The target is a histidine-containing phosphotransfer protein from a flowering plant (Pentapetalae). The site is a mostly helical surface with a short loop, where a hydrophobic patch lies among acidic and small polar residues.

Target sequence: MDALVAQLQMQFRDYTISLYQQGFLDDQFTELKKLQDDGSPDFVAEVLSLFFEDCVKLIGNMARALDQTGTVDFSQVGASVHQLKGSSSSVGAKRVKGLCVTFKEYCEAKNYEGCVRCLQQVDIEYKALKTKLQDMFNLEKQIIQAGGRVPQVDIN

Starting binder, an 87-residue minibinder: QEEEKKKRKEEIKKIFKKIMKILREQLKVLKEAEEEDGISEEEREILRQLKRKLKYILARMQVLLRLLDDDEDDVIDWLEDLLKMLQ

The predicted pose of the binder on its target:
């Protein structure tokens, strides 16, 4: 049990560090974790759930706006990109946030093909992040089930 | 000018931190209220939704503190977005 806990804790540390090194997360995720305490033990998971709900809603809205016959309403697409940038920034979703910056530029330029490419990339990246975070939370659960404590991870 | 701008930013950050502390205290109050016997399932769901909303507000305010440090032009836009979410 102690050997299993130590192994799981090492896996969790390495995995978490890799998410930052690969650019899935930035320092805002670290700041988000600081808001979690005994009074709100599910804080990070619930805020991430809200972020993923935003992704589904906003990607759907943008896909419909870009698929309109006739004139594309780039202002409507841009509003959705703005909201997604805010939501991704709040959780430290670095790759999604970076795509939103580029996406906003395409909206301002009324560049339809650029907007379609960014939307496809946003969809890919938010789903990849969701899978990575599910794996991270599964490791946390395994540590707790083995009787251990989830370690703090020093990113710097 | 730069010194006064920096001082104003620190005052704003102090206010945001104080608001965030109050909101975190409210999360504890809501958790205690949710745990009380005698409330209905309807009341429990309302409390749960309020807690989710407060957590989202706290996450957005944390970004505002970083935007103030980085002299980002987007602070007003973030505040406007936050107000829209509260409606």
């Amino acid at each position: 049990m102690d050997a299993l806990v130590a192994q799981l804790q090492m896996q969790f540390r390495d995995y978490t560090i890799s998410l930052y090194q690969q650019g899935f997360l930035d320092d805002q995720f670290t700041e988000l974790k600081k808001l979690q305490d005994d009074g709100s033990p599910d804080f990070v998971a619930e805020v991430l759930s809200l972020f993923f709900e935003d992704c589904v809603k906003l990607i759907g809205n943008m896909a419909r706006a870009l698929d309109q016959t006739g004139t594309v309403d780039f202002s409507q697409v841009g509003a959705s990109v703005h909201q997604l940038k805010g939501s991704s920034s709040s959780v430290g979703a670095k790759r999604v946030k970076g795509l939103c910056v580029t996406f906003k530029e395409y909206c301002e330029a009324k560049n339809y093909e650029g907007c379609v490419r960014c939307l496809q990339q946003v969809d890919i990246e938010y789903k990849a992040l969701k899978t990575k975070l599910q794996d991270m939370f599964n490791l946390e659960k395994q540590i707790i089930q083995a009787g251990g404590r989830v370690p703090q991870v020093d990113i710097n | 000018q730069e010194e006064e701008k920096k001082k104003r930013k620190e005052e704003i950050k102090k206010i945001f931190k104080k608001i965030m502390k109050i909101l975190r205290e409210q999360l504890k109050v809501l958790k205690e209220a949710e745990e009380e016997d005698g409330i209905s399932e309807e009341e429990r769901e309302i409390l749960r939704q309020l807690k989710r909303k407060l957590k989202y507000i706290l996450a957005r305010m944390q970004v505002l503190l970083r935007l103030l440090d980085d002299d980002e032009d987007d602070v007003i836009d973030w505040l406007e977005d936050l107000l829209k979410m509260l409606q």

Every structure and binding outcome here is a computational prediction, not a measurement.

The binder's second helix supplies most starting contacts, lying across target F43 and L50 and reaching Q28 and S90. Its first helix meets target L35 and D37, and its third meets H82. Each mutant is compared with the parent, meaning the best design so far. Replacements always refer to the binder.

D81E lowers predicted affinity. The aspartate on the third helix rests against target H82 and hydrogen bonds to it, whereas the glutamate lies against Q83 instead. Binder R60 also loses its hydrogen bond to target S90. The charge is unchanged, so the extra methylene probably carries the carboxylate past its partner.

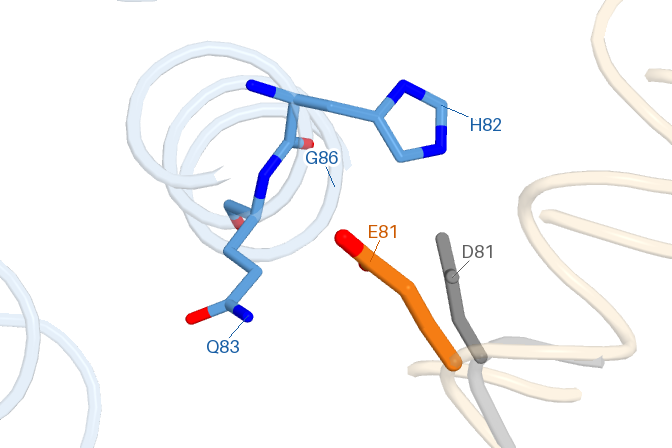
D81E beside target H82, Q83 and G86, with the old side chain gray, the new one orange and target residues blue. Each close-up shows one of several predicted models, with close polar atoms joined by dashes; the discussion ignores those that don't recur across predictions.

With I19M/R60M, computed binding goes down sharply, and the binder can no longer be placed reliably. In the parent, I19 has no lasting contact with the target, while R60 lies over target G86 and hydrogen bonds to S90. Losing that polar tip is a plausible cause, though the replacements are not separated.

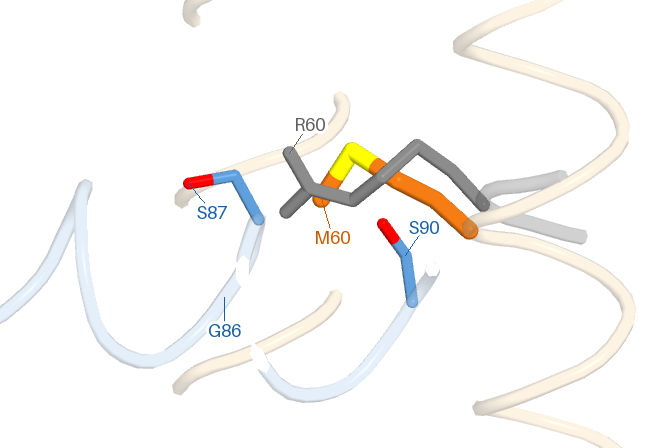
R60M with target G86, S87 and S90.

Predicted affinity is lower for M20S/K55R. Binder M20 only grazes target L35, and serine loses even that. Arginine at 55 keeps the lysine's contact with target F43 but not its packing and salt bridge with E46, so preserving a charge need not preserve an ion pair.

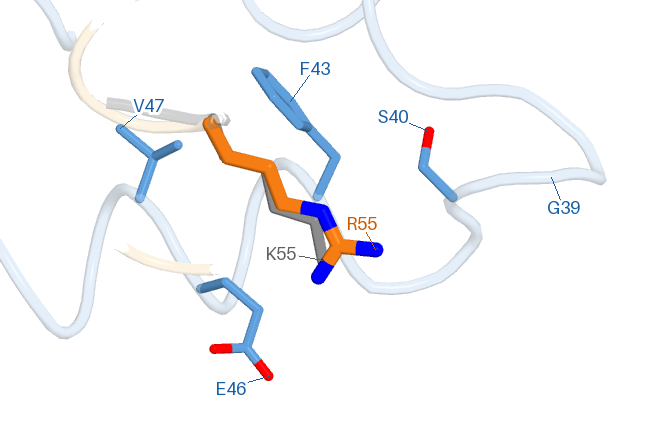
K55R among target S40, F43, E46 and V47.

R60Q/D77E brings computed binding down. Glutamine touches target S90 but gives up the arginine's hydrogen bond there and its contact with G86. The longer acid at 77 newly reaches target H82, while binder R24 lets go of L35 and D37 at the other end of the site. The losses apparently outweigh the gains.

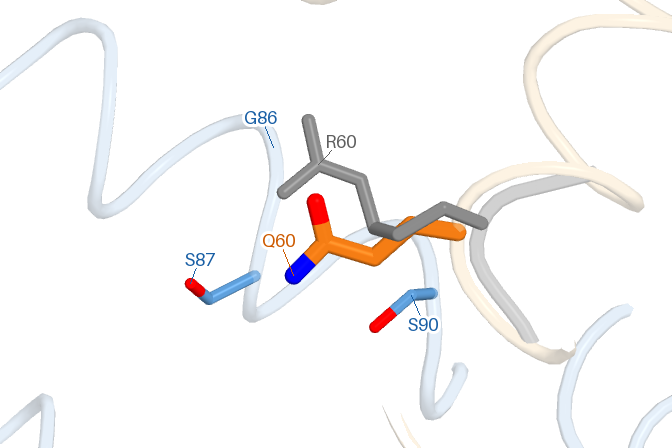
R60Q near target G86, S87 and S90.

K31E/A59L leaves predicted affinity about the same, so the parent stays. Leucine settles against target L32, L35 and V47, which alanine only brushed, but the new glutamate sits near a like charge, target D37. The binder shifts, and its K55 takes over from R24 as the partner of D37. Better packing and charge repulsion may be cancelling.

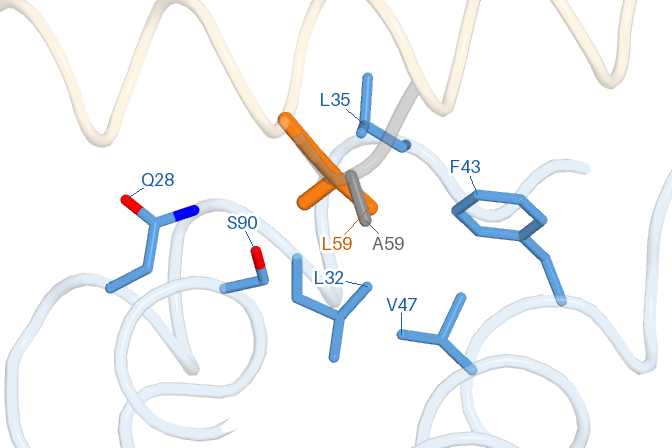
A59L among target L32, L35, F43 and V47.

For L58F/R66Q, predicted affinity is much lower, and no dependable binding arrangement emerges. The parent's L58 rests on target F43, and its R66 lies along D27 and Q28, hydrogen bonding to the latter. Either a bulky ring or the loss of a positive charge beside an acid could be responsible.

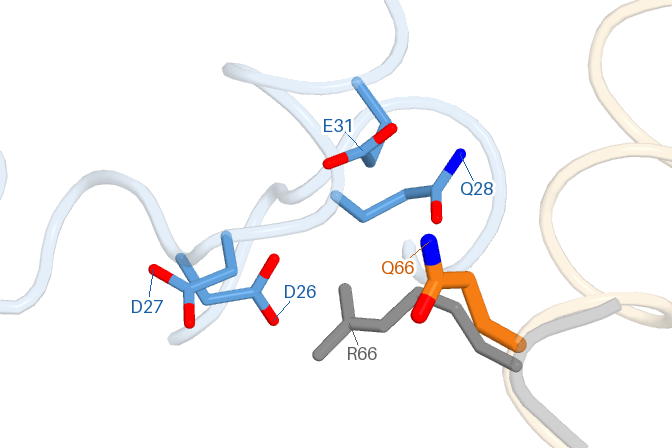
R66Q with target D26, D27, Q28 and E31.

Q62S raises predicted affinity and becomes the new parent. Glutamine leans on target E31 and hydrogen bonds to it, while serine bonds to Q28 instead. Binder K55 also gains a salt bridge with target D42. A short polar side chain may let the second helix sit more comfortably here.

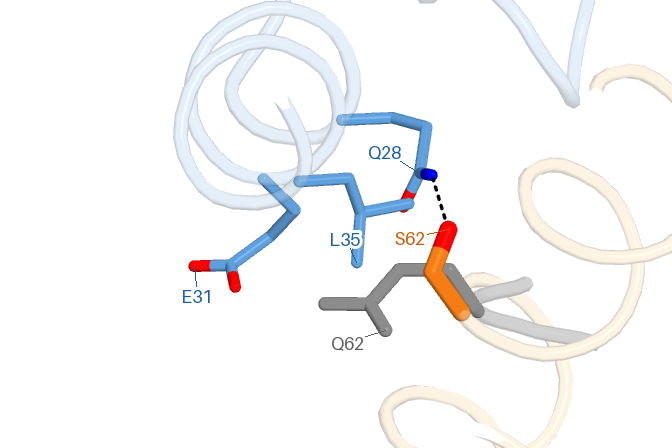
Q62S beside target Q28, E31 and L35.

Computed binding drops steeply with R60N. Asparagine hardly reaches target S90, leaving neither the arginine's hydrogen bond nor its contact with G86, and the bridge from binder K55 to target D42 goes too. This single replacement shows that R60 matters in the predictions, probably by combining long reach with a hydrogen-bonding tip.

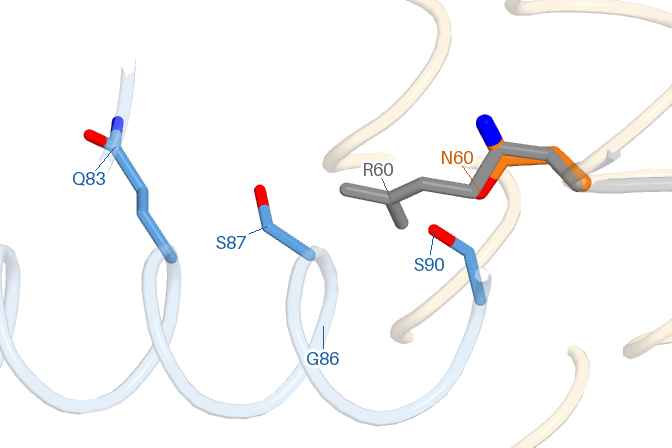
R60N facing target Q83, G86, S87 and S90.

L27F makes predicted affinity much lower. The first-helix leucine touches target F43, and phenylalanine keeps that contact while adding S40. However, binder R24 loses a hydrogen bond to the backbone of target L35, and binder K55 parts from D42. The ring may be too large to fit without disturbing its neighbors.

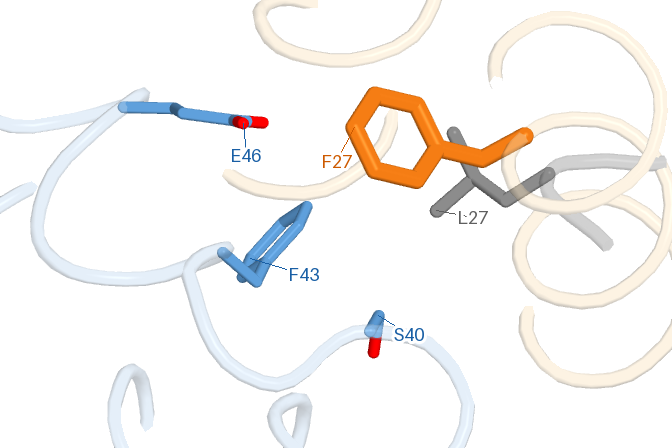
L27F next to target S40, F43 and E46.

R24Y/R60Q sends computed binding far down, leaving the binder's position uncertain. The parent's R24 lies against target L35, hydrogen bonds to its backbone and pairs with D37, an ion pair tyrosine cannot form. R60, which bonds to target S90, is removed as well, so the blame cannot be divided.

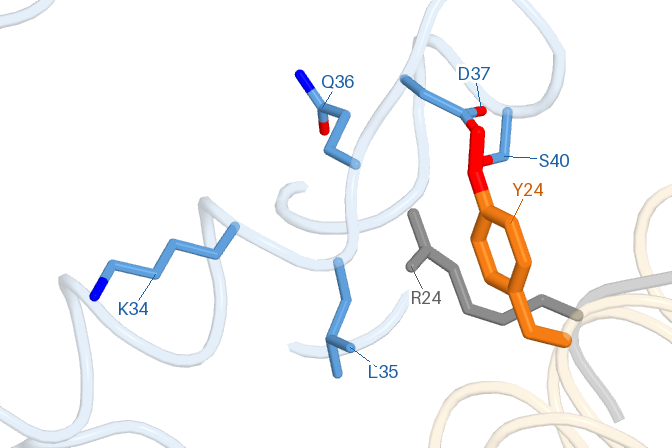
R24Y by target K34, L35, Q36 and D37.

Predicted affinity is higher with V63A/D70Q, and both replacements are carried forward. Valine touches target Q28, whereas alanine meets both Q28 and S90. Binder R60 now nestles against S90 too, although binder L27 leaves target F43. The smaller residue may allow a closer approach. Position 70 makes no lasting contact either way, but removing an acid could help against this acidic surface.

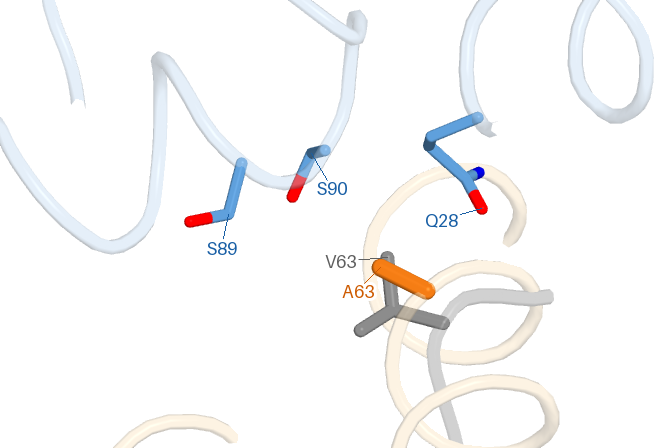
V63A with target Q28, S89 and S90.

With K55L/Y56R, computed binding goes up, and this mutant takes over as parent. Leucine gives up the salt bridge to target E46 but spreads across F43, E46, V47 and L50, while binder K31 now pairs with E46. At 56, tyrosine had come to touch target V47 and L50 and hydrogen bond to D54 and S87. Arginine keeps L50 and forms a salt bridge with D54. The pair seems to suit a hydrophobic patch with an acidic rim, though neither replacement is tested alone.

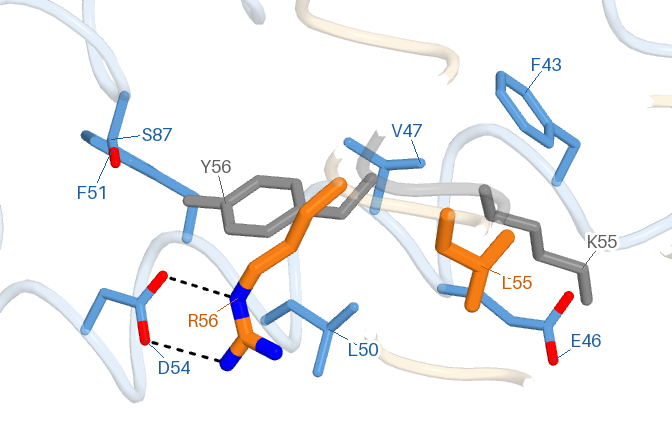
K55L/Y56R against target F43, E46, V47, L50 and D54.

R24K/A63G lowers predicted affinity. Lysine reproduces the arginine's contacts with target L35 and D37. Glycine, though, loses target S90 and only skims Q28, and binder R60 also slips away from S90. The alanine methyl probably provides useful packing, and glycine tends to weaken helices.

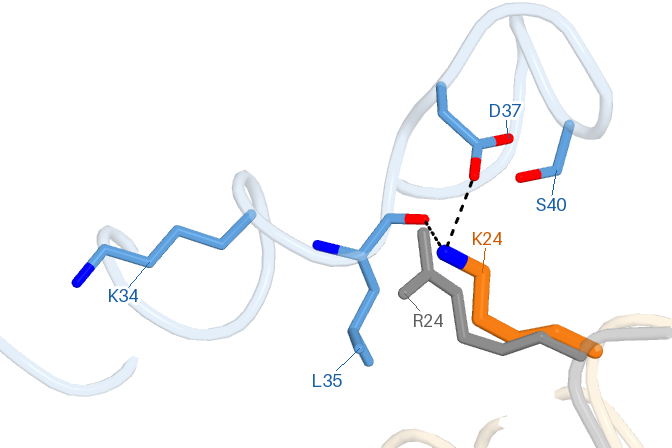
R24K near target K34, L35, D37 and S40.

Computed binding is essentially unchanged for R24K/D77E, which is not kept. Lysine again holds target L35 and D37, and glutamate reaches H82 where aspartate had no stable contact. Lysine thus looks tolerable at 24, which points toward glycine as the trouble in the previous mutant.

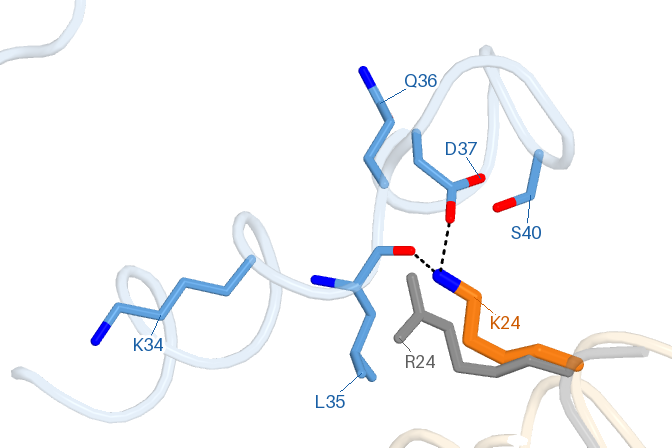
R24K alongside target L35, Q36, D37 and S40.

K28A/K31N has about the same predicted affinity as the parent, which stays. The binder's salt bridges from K28 to target D37 and from K31 to target E46 both disappear. Alanine still touches target G39, and asparagine hydrogen bonds to S40 and the G39 backbone. These new bonds to the loop may make up for the lost ion pairs.

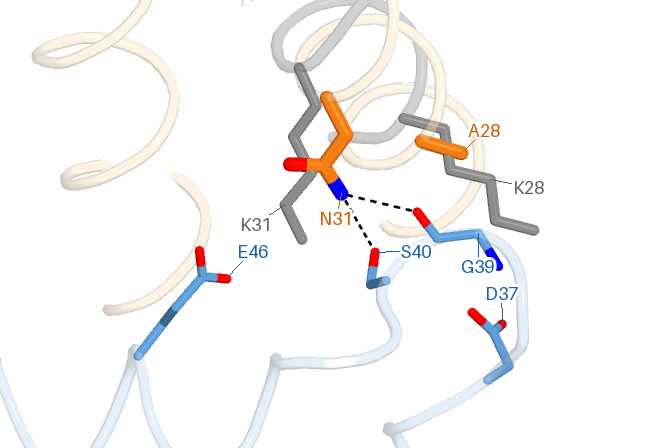
K28A/K31N by target D37, G39, S40 and E46.

Computed binding falls with R24H/L58Y. Histidine hydrogen bonds to target D37 but loses the salt bridge and the hold on L35. Tyrosine at 58 adds target L35 to the leucine's contact with F43, yet binder L27 comes off F43. A shorter residue at 24, crowding at 58, or both could explain it.

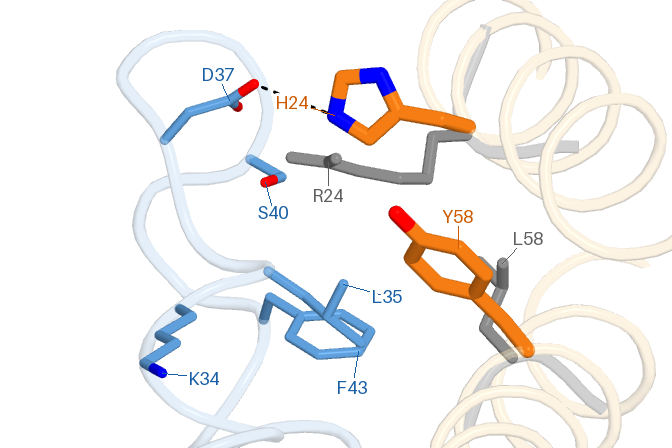
R24H/L58Y with target L35, D37, S40 and F43.

For K28S/L58F, predicted affinity is lower. Serine loses the lysine's contacts with target D37 and G39. Phenylalanine touches target L35 and F43, but the binder's R24, L27 and L55 lose their packing with target L35, F43 and V47, respectively. As with tyrosine, the ring seems to displace neighboring contacts, though its effect is never isolated.

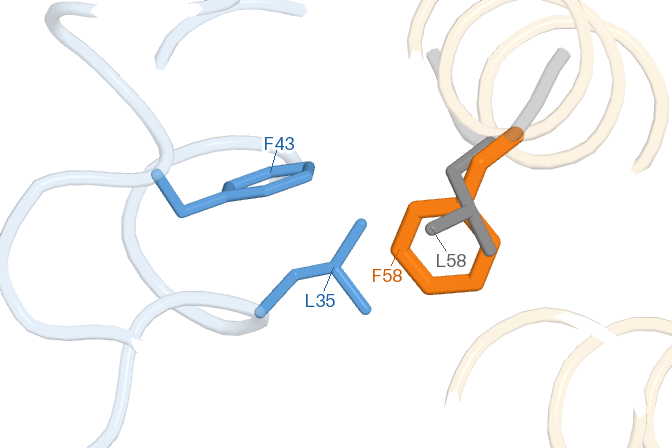
L58F against target L35 and F43.

The best design overall is K55L/Y56R/Q62S/V63A/D70Q. Its predicted affinity is far higher than that of the starting binder, and its interface is modelled with confidence.

Final sequence: QEEEKKKRKEEIKKIFKKIMKILREQLKVLKEAEEEDGISEEEREILRQLKRKLLRILARMSALLRLLDQDEDDVIDWLEDLLKMLQ

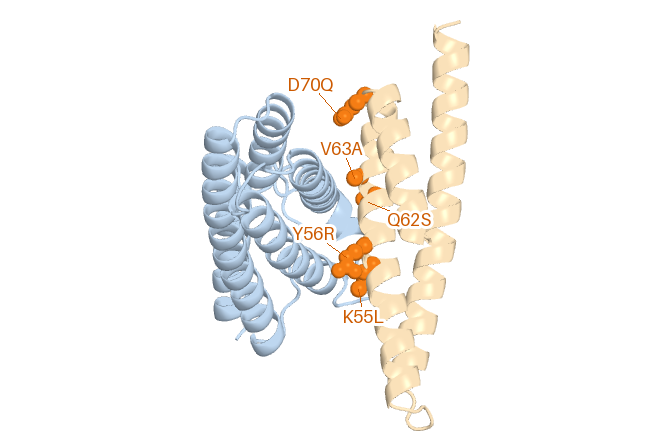
The final complex, with the target pale blue, the binder pale orange and side chains that differ from the start as orange spheres.

The predictions favor a binder that covers target F43, V47 and L50 with aliphatic side chains, using leucines at 27, 55 and 58. Around that patch they favor long, positive residues: arginine or lysine at 24 for target L35 and D37, R52 for E53, R56 for D54, and R66 along D27, Q28 and E31. The lysines at 28 and 31 appear more negotiable.

Near target Q28 and S90, small residues do best, with serine at 62 and alanine at 63. Binder R60 and W78 cover target G86, and D81 supplies a short acid for H82.

The predictions argue most directly against shortening R60, putting phenylalanine at 27 or lengthening D81. Evidence from paired replacements also discourages aromatic rings at 24 or 58 and glycine at 63.